The target was an HTH hxlR-type domain-containing protein from Actinomycetota, possibly a single domain of it.

Target sequence: MPPGTLAQRLVELERRYAVSILYASYEGCTRFNEFQQALGEIPPGTLVQRLVELERAGVLRREVRDARPPLVEYVLTGDGLRLRSVVDALAVWARA

Starting nanobody binder, numbered sequentially along the chain: QVQLQESGGGLVQAGGSLRLSCAASGNTSGIFRMGWYRQAPGKEREFVASIIRAGFTDYADSVKGRFTISRDNAKNTVYLQMNSLKPEDTAVYYCAVEAYSLDSPPILTEYWGQGTQVTVSS

Structure prediction before any mutation:
Amino acid sequence: MPPGTLAQRLVELERRYAVSILYASYEGCTRFNEFQQALGEIPPGTLVQRLVELERAGVLRREVRDARPPLVEYVLTGDGLRLRSVVDALAVWARA
Amino acid sequence: QVQLQESGGGLVQAGGSLRLSCAASGNTSGIFRMGWYRQAPGKEREFVASIIRAGFTDYADSVKGRFTISRDNAKNTVYLQMNSLKPEDTAVYYCAVEAYSLDSPPILTEYWGQGTQVTVSS
């Protein structure tokens, strides 16, 4: 299965917490502790795995900021930003 | 595309307080994080505090309990209230924001202020 294909992206979005992580990304979360705070009860190892999976799907990109201490961020790619309308629609539906 | 203007730095005695401000102007709709970094002479620039659109804050351990970050969304302004200042807080303080740019494709872009000097005398 080619990396970044539709099938790969759909599988990664179907994992537990994947859409919630994206929603948190659109709310400004980029650092691990921010995702953990936003999602609450997600196990840390699961959060790590989901972030890696979303990066492999081409919706997030891991960046290391040159700061003291070094900061690791997971930021939306152009493809990840294009998913915002889908996640927003799910959020509107969920609030109704 | 985003311009940052810091203010509020100066000279203060140890134990004193200062309030830094940073106003963002230009295309501010893509900003999702605003924060402060500092750099003392001969040292690397270090993180101080940040606040994201969702309202979550983060602080360096060295300033927890003494500094408070906040934002005024209507003014696109971030504040750093610095209490119980120590000589080791002496540094140039830089405002920084992170935004997804309007370029196609959109990309993460950092914008930095010019810096404001904070000097804490003993």

All structures and binding outcomes described here were computed, and none was measured experimentally.

The first candidate carried R33E in CDR1. In the starting design, which served as the reference, binder Arg33 formed salt bridges with target Glu34 and Glu73, hydrogen-bonded to Thr30 and lay against the like-charged Arg31. The substitution was predicted to weaken binding and was dropped. No reliable pose emerged, but a carboxylate facing two target glutamates would plausibly replace attraction with repulsion.

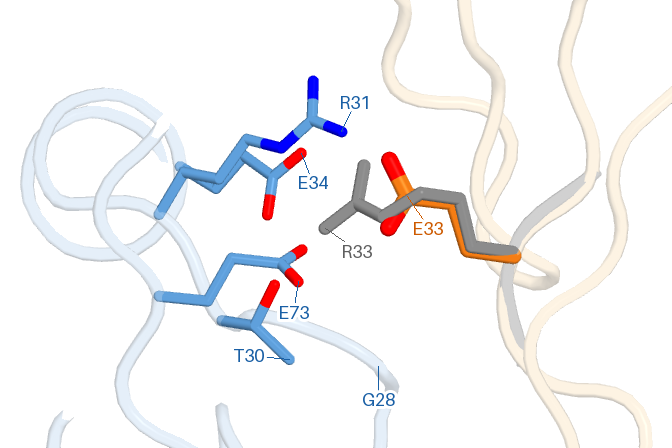
R33E laid onto the reference pose near target Thr30, Arg31, Glu34 and Glu73, with the old side chain gray, the new one orange and target residues blue. Here and below, any dashes link polar atoms that lie close in one sampled model; the text goes by what most predictions agree on, which may be fewer bonds.

In CDR2, F56Y added a hydroxyl to a ring that rested on target Cys29 and the helical residues Gln37 and Ala38. Computed binding was essentially unchanged, and Phe56 stayed. The tyrosine contacted Glu34 and hydrogen-bonded to Gln37 but left Cys29 and Ala38, so the polar gain may have merely offset lost nonpolar contact.

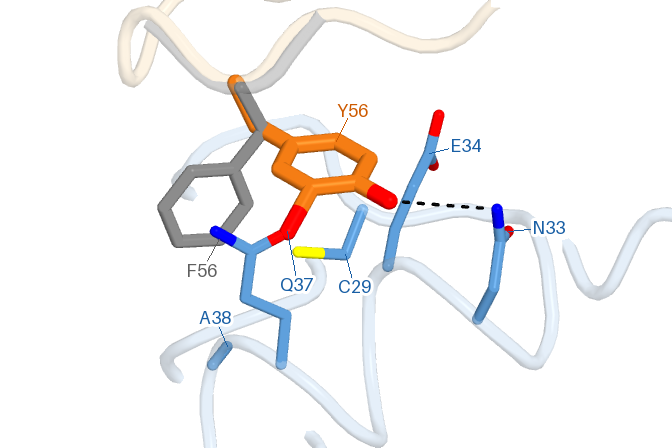
F56Y with target Cys29, Glu34, Gln37 and Ala38.

R33S put a short, neutral side chain in place of the binder arginine that engaged target Thr30, Glu34 and Glu73. The predicted effect was negative, and Arg33 was retained. The complex could not be modelled with confidence. Because serine brought no negative charge, losing the arginine's reach and salt bridges was probably harmful in itself.

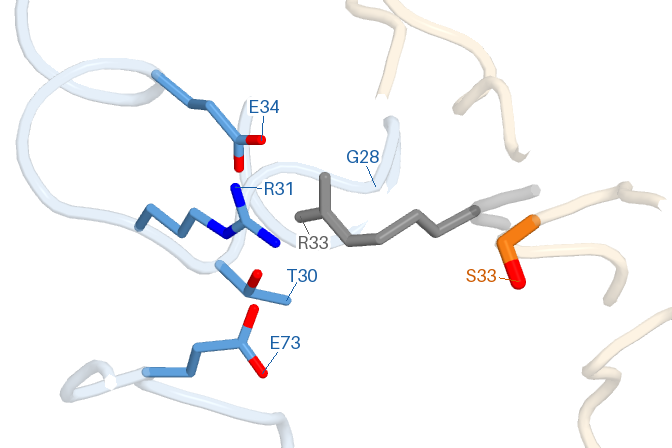
R33S with target Thr30, Arg31, Glu34 and Glu73.

The CDR3 substitution L108I altered a leucine that only grazed the target strand residues Glu63 and Val75. It was predicted to boost binding, and this candidate became the reference. Ile108 made no consistent target contact, so the contacts did not explain the gain. Its β-branched side chain may have influenced the shape of the loop.

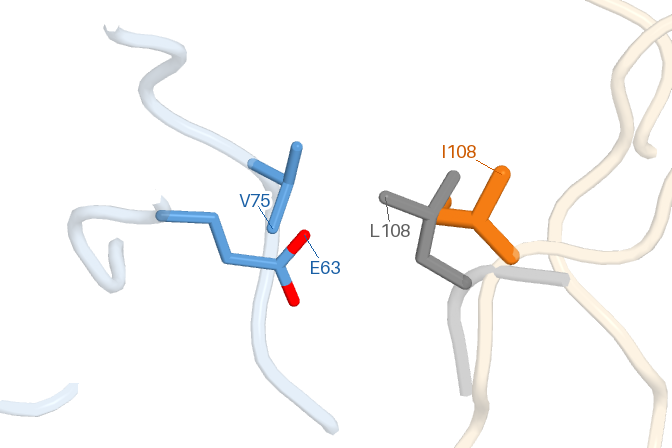
L108I with target Glu63 and Val75.

Binder Arg53 in CDR2 hydrogen-bonded to the backbone of target Tyr26, leaned on Glu27 and sat near the like-charged Arg84. Replacing it through R53K left predicted binding about level, and the arginine was kept. Lys53 preserved the Glu27 contact and the proximity to Arg84 but lacked the hydrogen bond, which therefore seemed to contribute little.

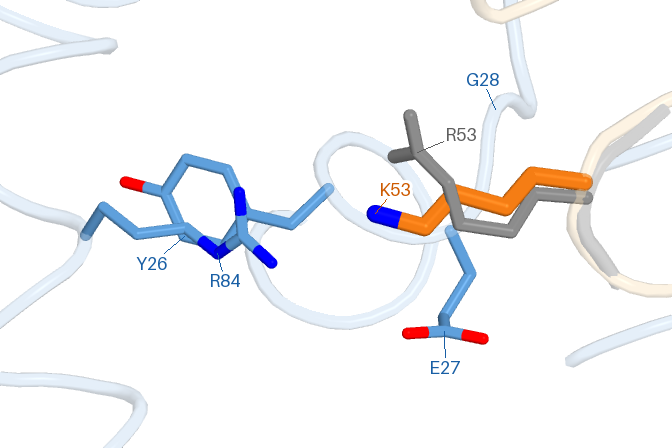
R53K with target Tyr26, Glu27 and Arg84.

A54Q enlarged the neighboring CDR2 alanine, which sat against target Glu27 and shared a backbone-to-backbone hydrogen bond with it. Computed binding went down sharply, and the candidate was discarded. Its pose was uncertain. Where two main chains approach this closely, there may have been little room for more than a methyl group.

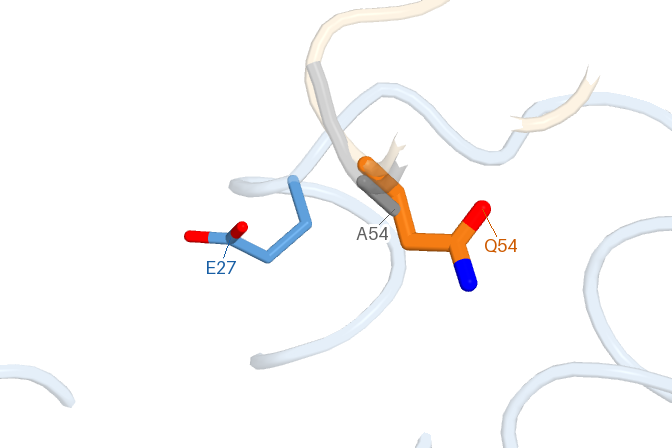
A54Q with target Glu27.

In CDR3, binder Tyr100 covered target Val75, Leu76 and Leu81 and hydrogen-bonded to the Leu76 backbone. Y100D was predicted to diminish binding greatly and was not adopted. No dependable placement was obtained. A short, charged aspartate was presumably ill suited both to covering this hydrophobic patch and to reaching the backbone.

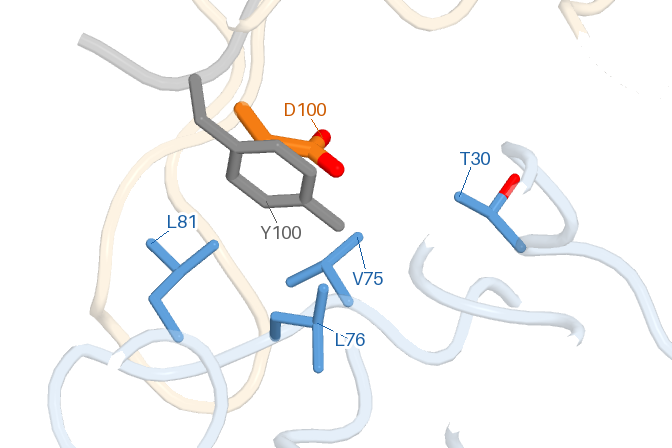
Y100D laid onto the reference pose near target Val75, Leu76 and Leu81.

A54N placed an amide side chain on the binder residue that lay against target Glu27 and bonded to its backbone. This was predicted to weaken binding, and Ala54 remained. Asn54 maintained both interactions, but binder Phe56 lost contact with target Cys29. Extra bulk at position 54 may have shifted CDR2, with asparagine less disruptive than the longer glutamine.

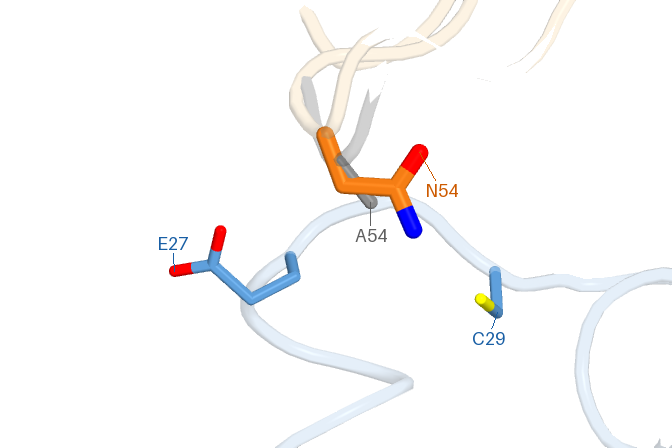
A54N with target Glu27 and Cys29.

With Y100L, an aliphatic side chain replaced the binder tyrosine that spanned target Val75, Leu76 and Leu81. The predicted effect was strongly negative, so the reference stood. The model gave no trustworthy pose. Hydrophobicity alone appeared insufficient, since leucine offered neither the flat ring nor a hydroxyl for the Leu76 backbone.

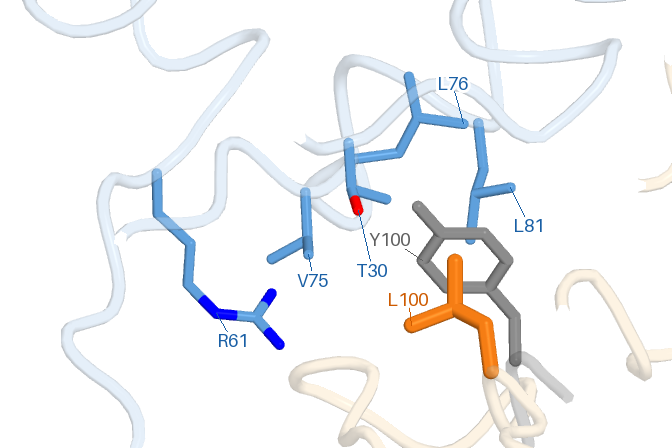
Y100L with target Val75, Leu76 and Leu81.

I52R introduced a long, positive side chain in CDR2, where binder Ile52 nestled against the target loop residues Gly28 and Cys29 and the helical Glu34. Computed binding fell steeply, and the substitution was rejected. The new contacts could not be assigned reliably. Despite the nearby glutamate, the site probably depended on a close nonpolar fit that arginine could not provide.

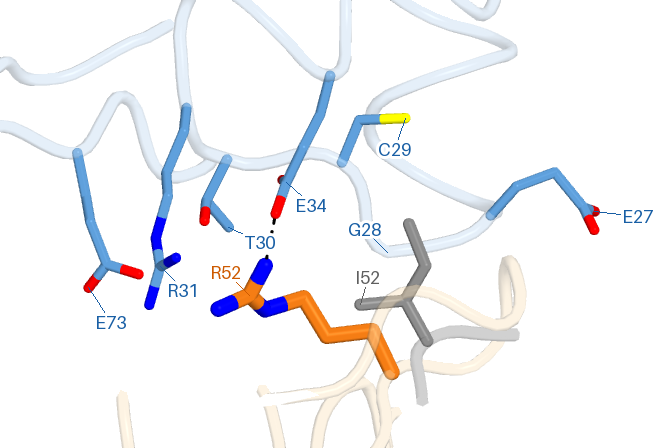
I52R with target Gly28, Cys29, Thr30 and Glu34.

Y100M exchanged the binder ring on target Val75, Leu76 and Leu81 for a flexible thioether chain. It was predicted to weaken binding severely, and Tyr100 was kept. Again, no convincing pose resulted. Aspartate, leucine and methionine all lacked both the ring and its hydroxyl, so either feature, or the two together, could have mattered.

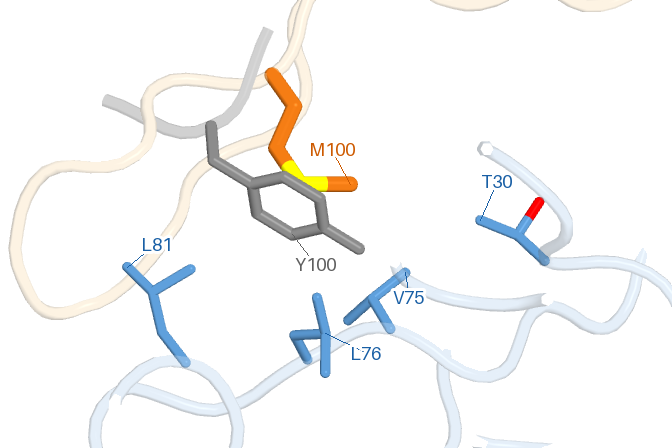
Y100M with target Val75, Leu76 and Leu81.

I52T preserved β-branching but shortened the binder side chain that met target Gly28, Cys29 and Glu34, and made it more polar. The predicted effect was large and negative, leaving the reference in place. The binding geometry was unresolved. Since threonine is smaller than isoleucine, crowding was an unlikely cause, and lost nonpolar surface a more plausible one.

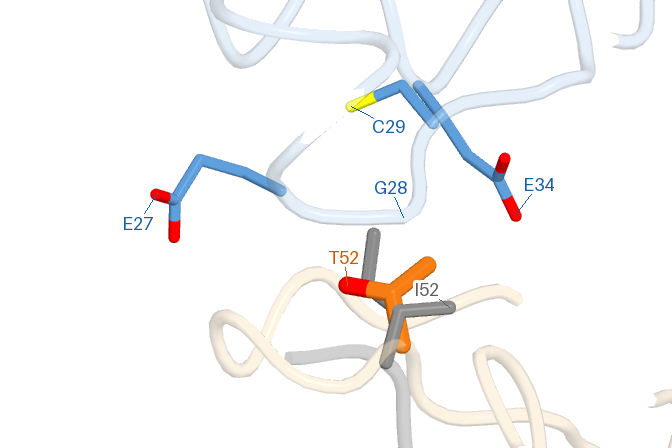
I52T with target Gly28, Cys29 and Glu34.

The same binder isoleucine, seated on target Gly28, Cys29 and Glu34, was changed to a neutral amide by I52Q. Computed binding dropped markedly, and Ile52 stayed. This candidate also lacked a well-defined pose. Three polar replacements of differing size and charge had fared similarly, suggesting a need for isoleucine's hydrophobic shape.

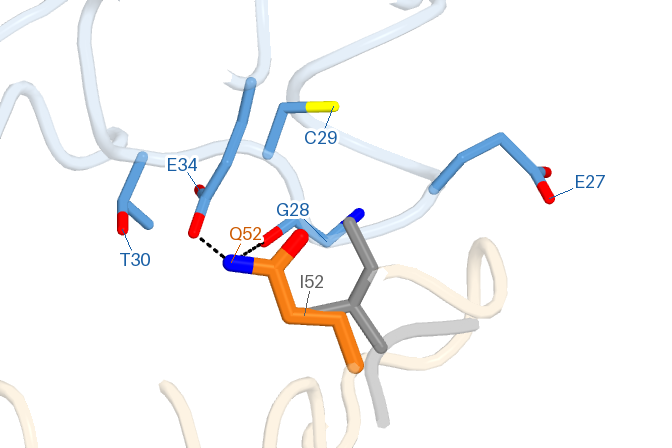
I52Q with target Gly28, Cys29 and Glu34.

R33W set a bulky indole where binder Arg33 hydrogen-bonded to target Thr30 and paired with Glu34 and Glu73 near Arg31. It was predicted to diminish binding substantially and was set aside. No credible pose was found. Like glutamate and serine, tryptophan could not form the salt bridges, and its rigid bulk may have added a steric penalty.

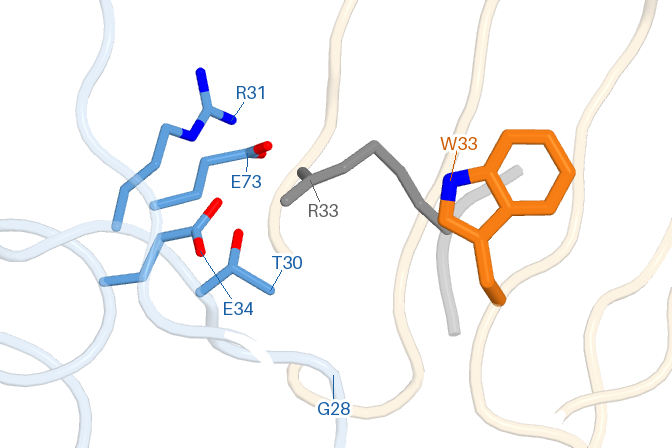
R33W with target Thr30, Arg31, Glu34 and Glu73.

F56Y was then tested on the reference containing Ile108, in which binder Phe56 touched target Cys29, Glu34, Gln37 and Ala38. Computed binding went down, and phenylalanine was retained. Tyr56 contacted only Ala38 and lacked the Gln37 hydrogen bond seen earlier. The hydroxyl seemed to displace the ring from Cys29 in both backgrounds, with only inconsistent compensation.

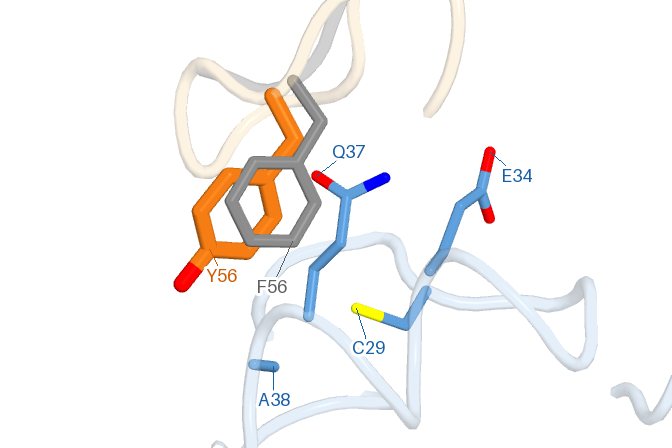
F56Y with target Cys29, Glu34, Gln37 and Ala38.

P106R replaced a CDR3 proline that lay on target Thr77 and on Gly78 and Leu81 of the following helix. The substitution was predicted to strengthen binding and was carried into the reference. Arg106 formed no persistent target contact, but binder Leu102 now settled onto Gly78 and Leu81. The benefit was probably indirect, with removal of the proline letting the loop present a leucine to this nonpolar surface.

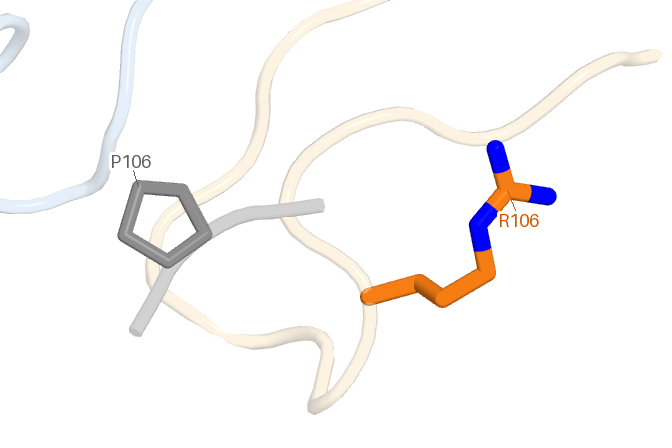
P106R with the old binder laid onto the new pose and no target residue close enough to be drawn.

E98R reversed the charge of a CDR3 glutamate that formed a salt bridge with target Arg65 but lay close to the like-charged Glu73. Computed binding went up, and the candidate became the reference. Arg98 paired with both Glu63 and Glu73 while lying against Arg65. Two acidic partners on the target's strands apparently outweighed one positive neighbor, particularly as binder Glu110 still paired with Arg65.

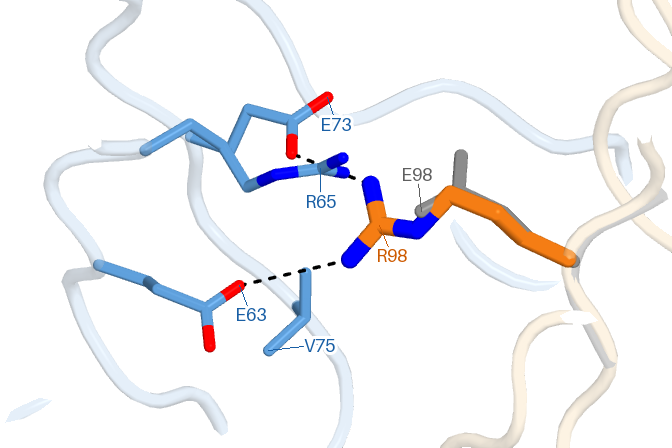
E98R with target Glu63, Arg65 and Glu73.

This candidate, combining L108I, P106R and E98R, was the best overall. It had a confidently modelled interface and was predicted to bind far more strongly than the starting design.

Final sequence: QVQLQESGGGLVQAGGSLRLSCAASGNTSGIFRMGWYRQAPGKEREFVASIIRAGFTDYADSVKGRFTISRDNAKNTVYLQMNSLKPEDTAVYYCAVRAYSLDSPRIITEYWGQGTQVTVSS

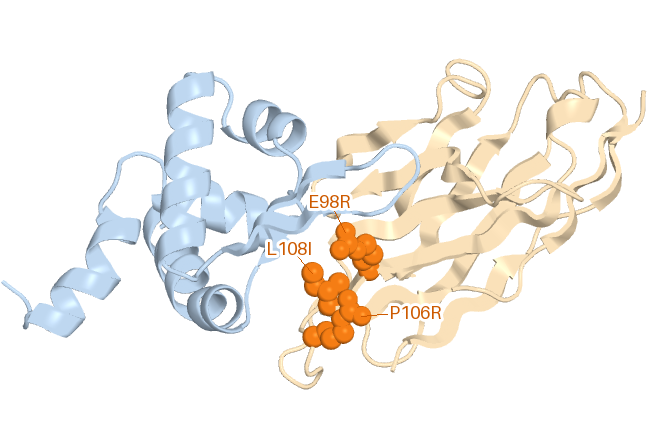
The whole final complex, with the target pale blue, the binder pale orange and the side chains that differ from the start as orange spheres.

Overall, the predictions favored arginine at binder positions 33 and 98, facing target Glu34 and Glu73, and Glu63 and Glu73, respectively. In the final model, binder Asp58 and Glu110 balanced the adjacent target Arg31 and Arg65, although neither was varied. Around the target's Gly28–Cys29 loop, the preference was for hydrophobic Ile52 and Phe56, with a small Ala54 against Glu27, whereas position 53 accepted arginine or lysine. The untested binder Phe32 also lay on this loop.

On the target's hydrophobic patch, the predictions favored binder Tyr100, with its ring on Leu76 and Leu81 and its hydrogen bond to the Leu76 backbone. They also favored a CDR3 with arginine rather than proline at 106 and isoleucine at 108, in which Leu102 ultimately reached target Gly78, Leu81 and Arg82, and Ile108 rested on Val75. The changes they disfavored were loss of the positive charge at binder position 33, polar residues at 52, larger side chains at 54, non-aromatic residues at 100 and, less consistently, an added hydroxyl at 56.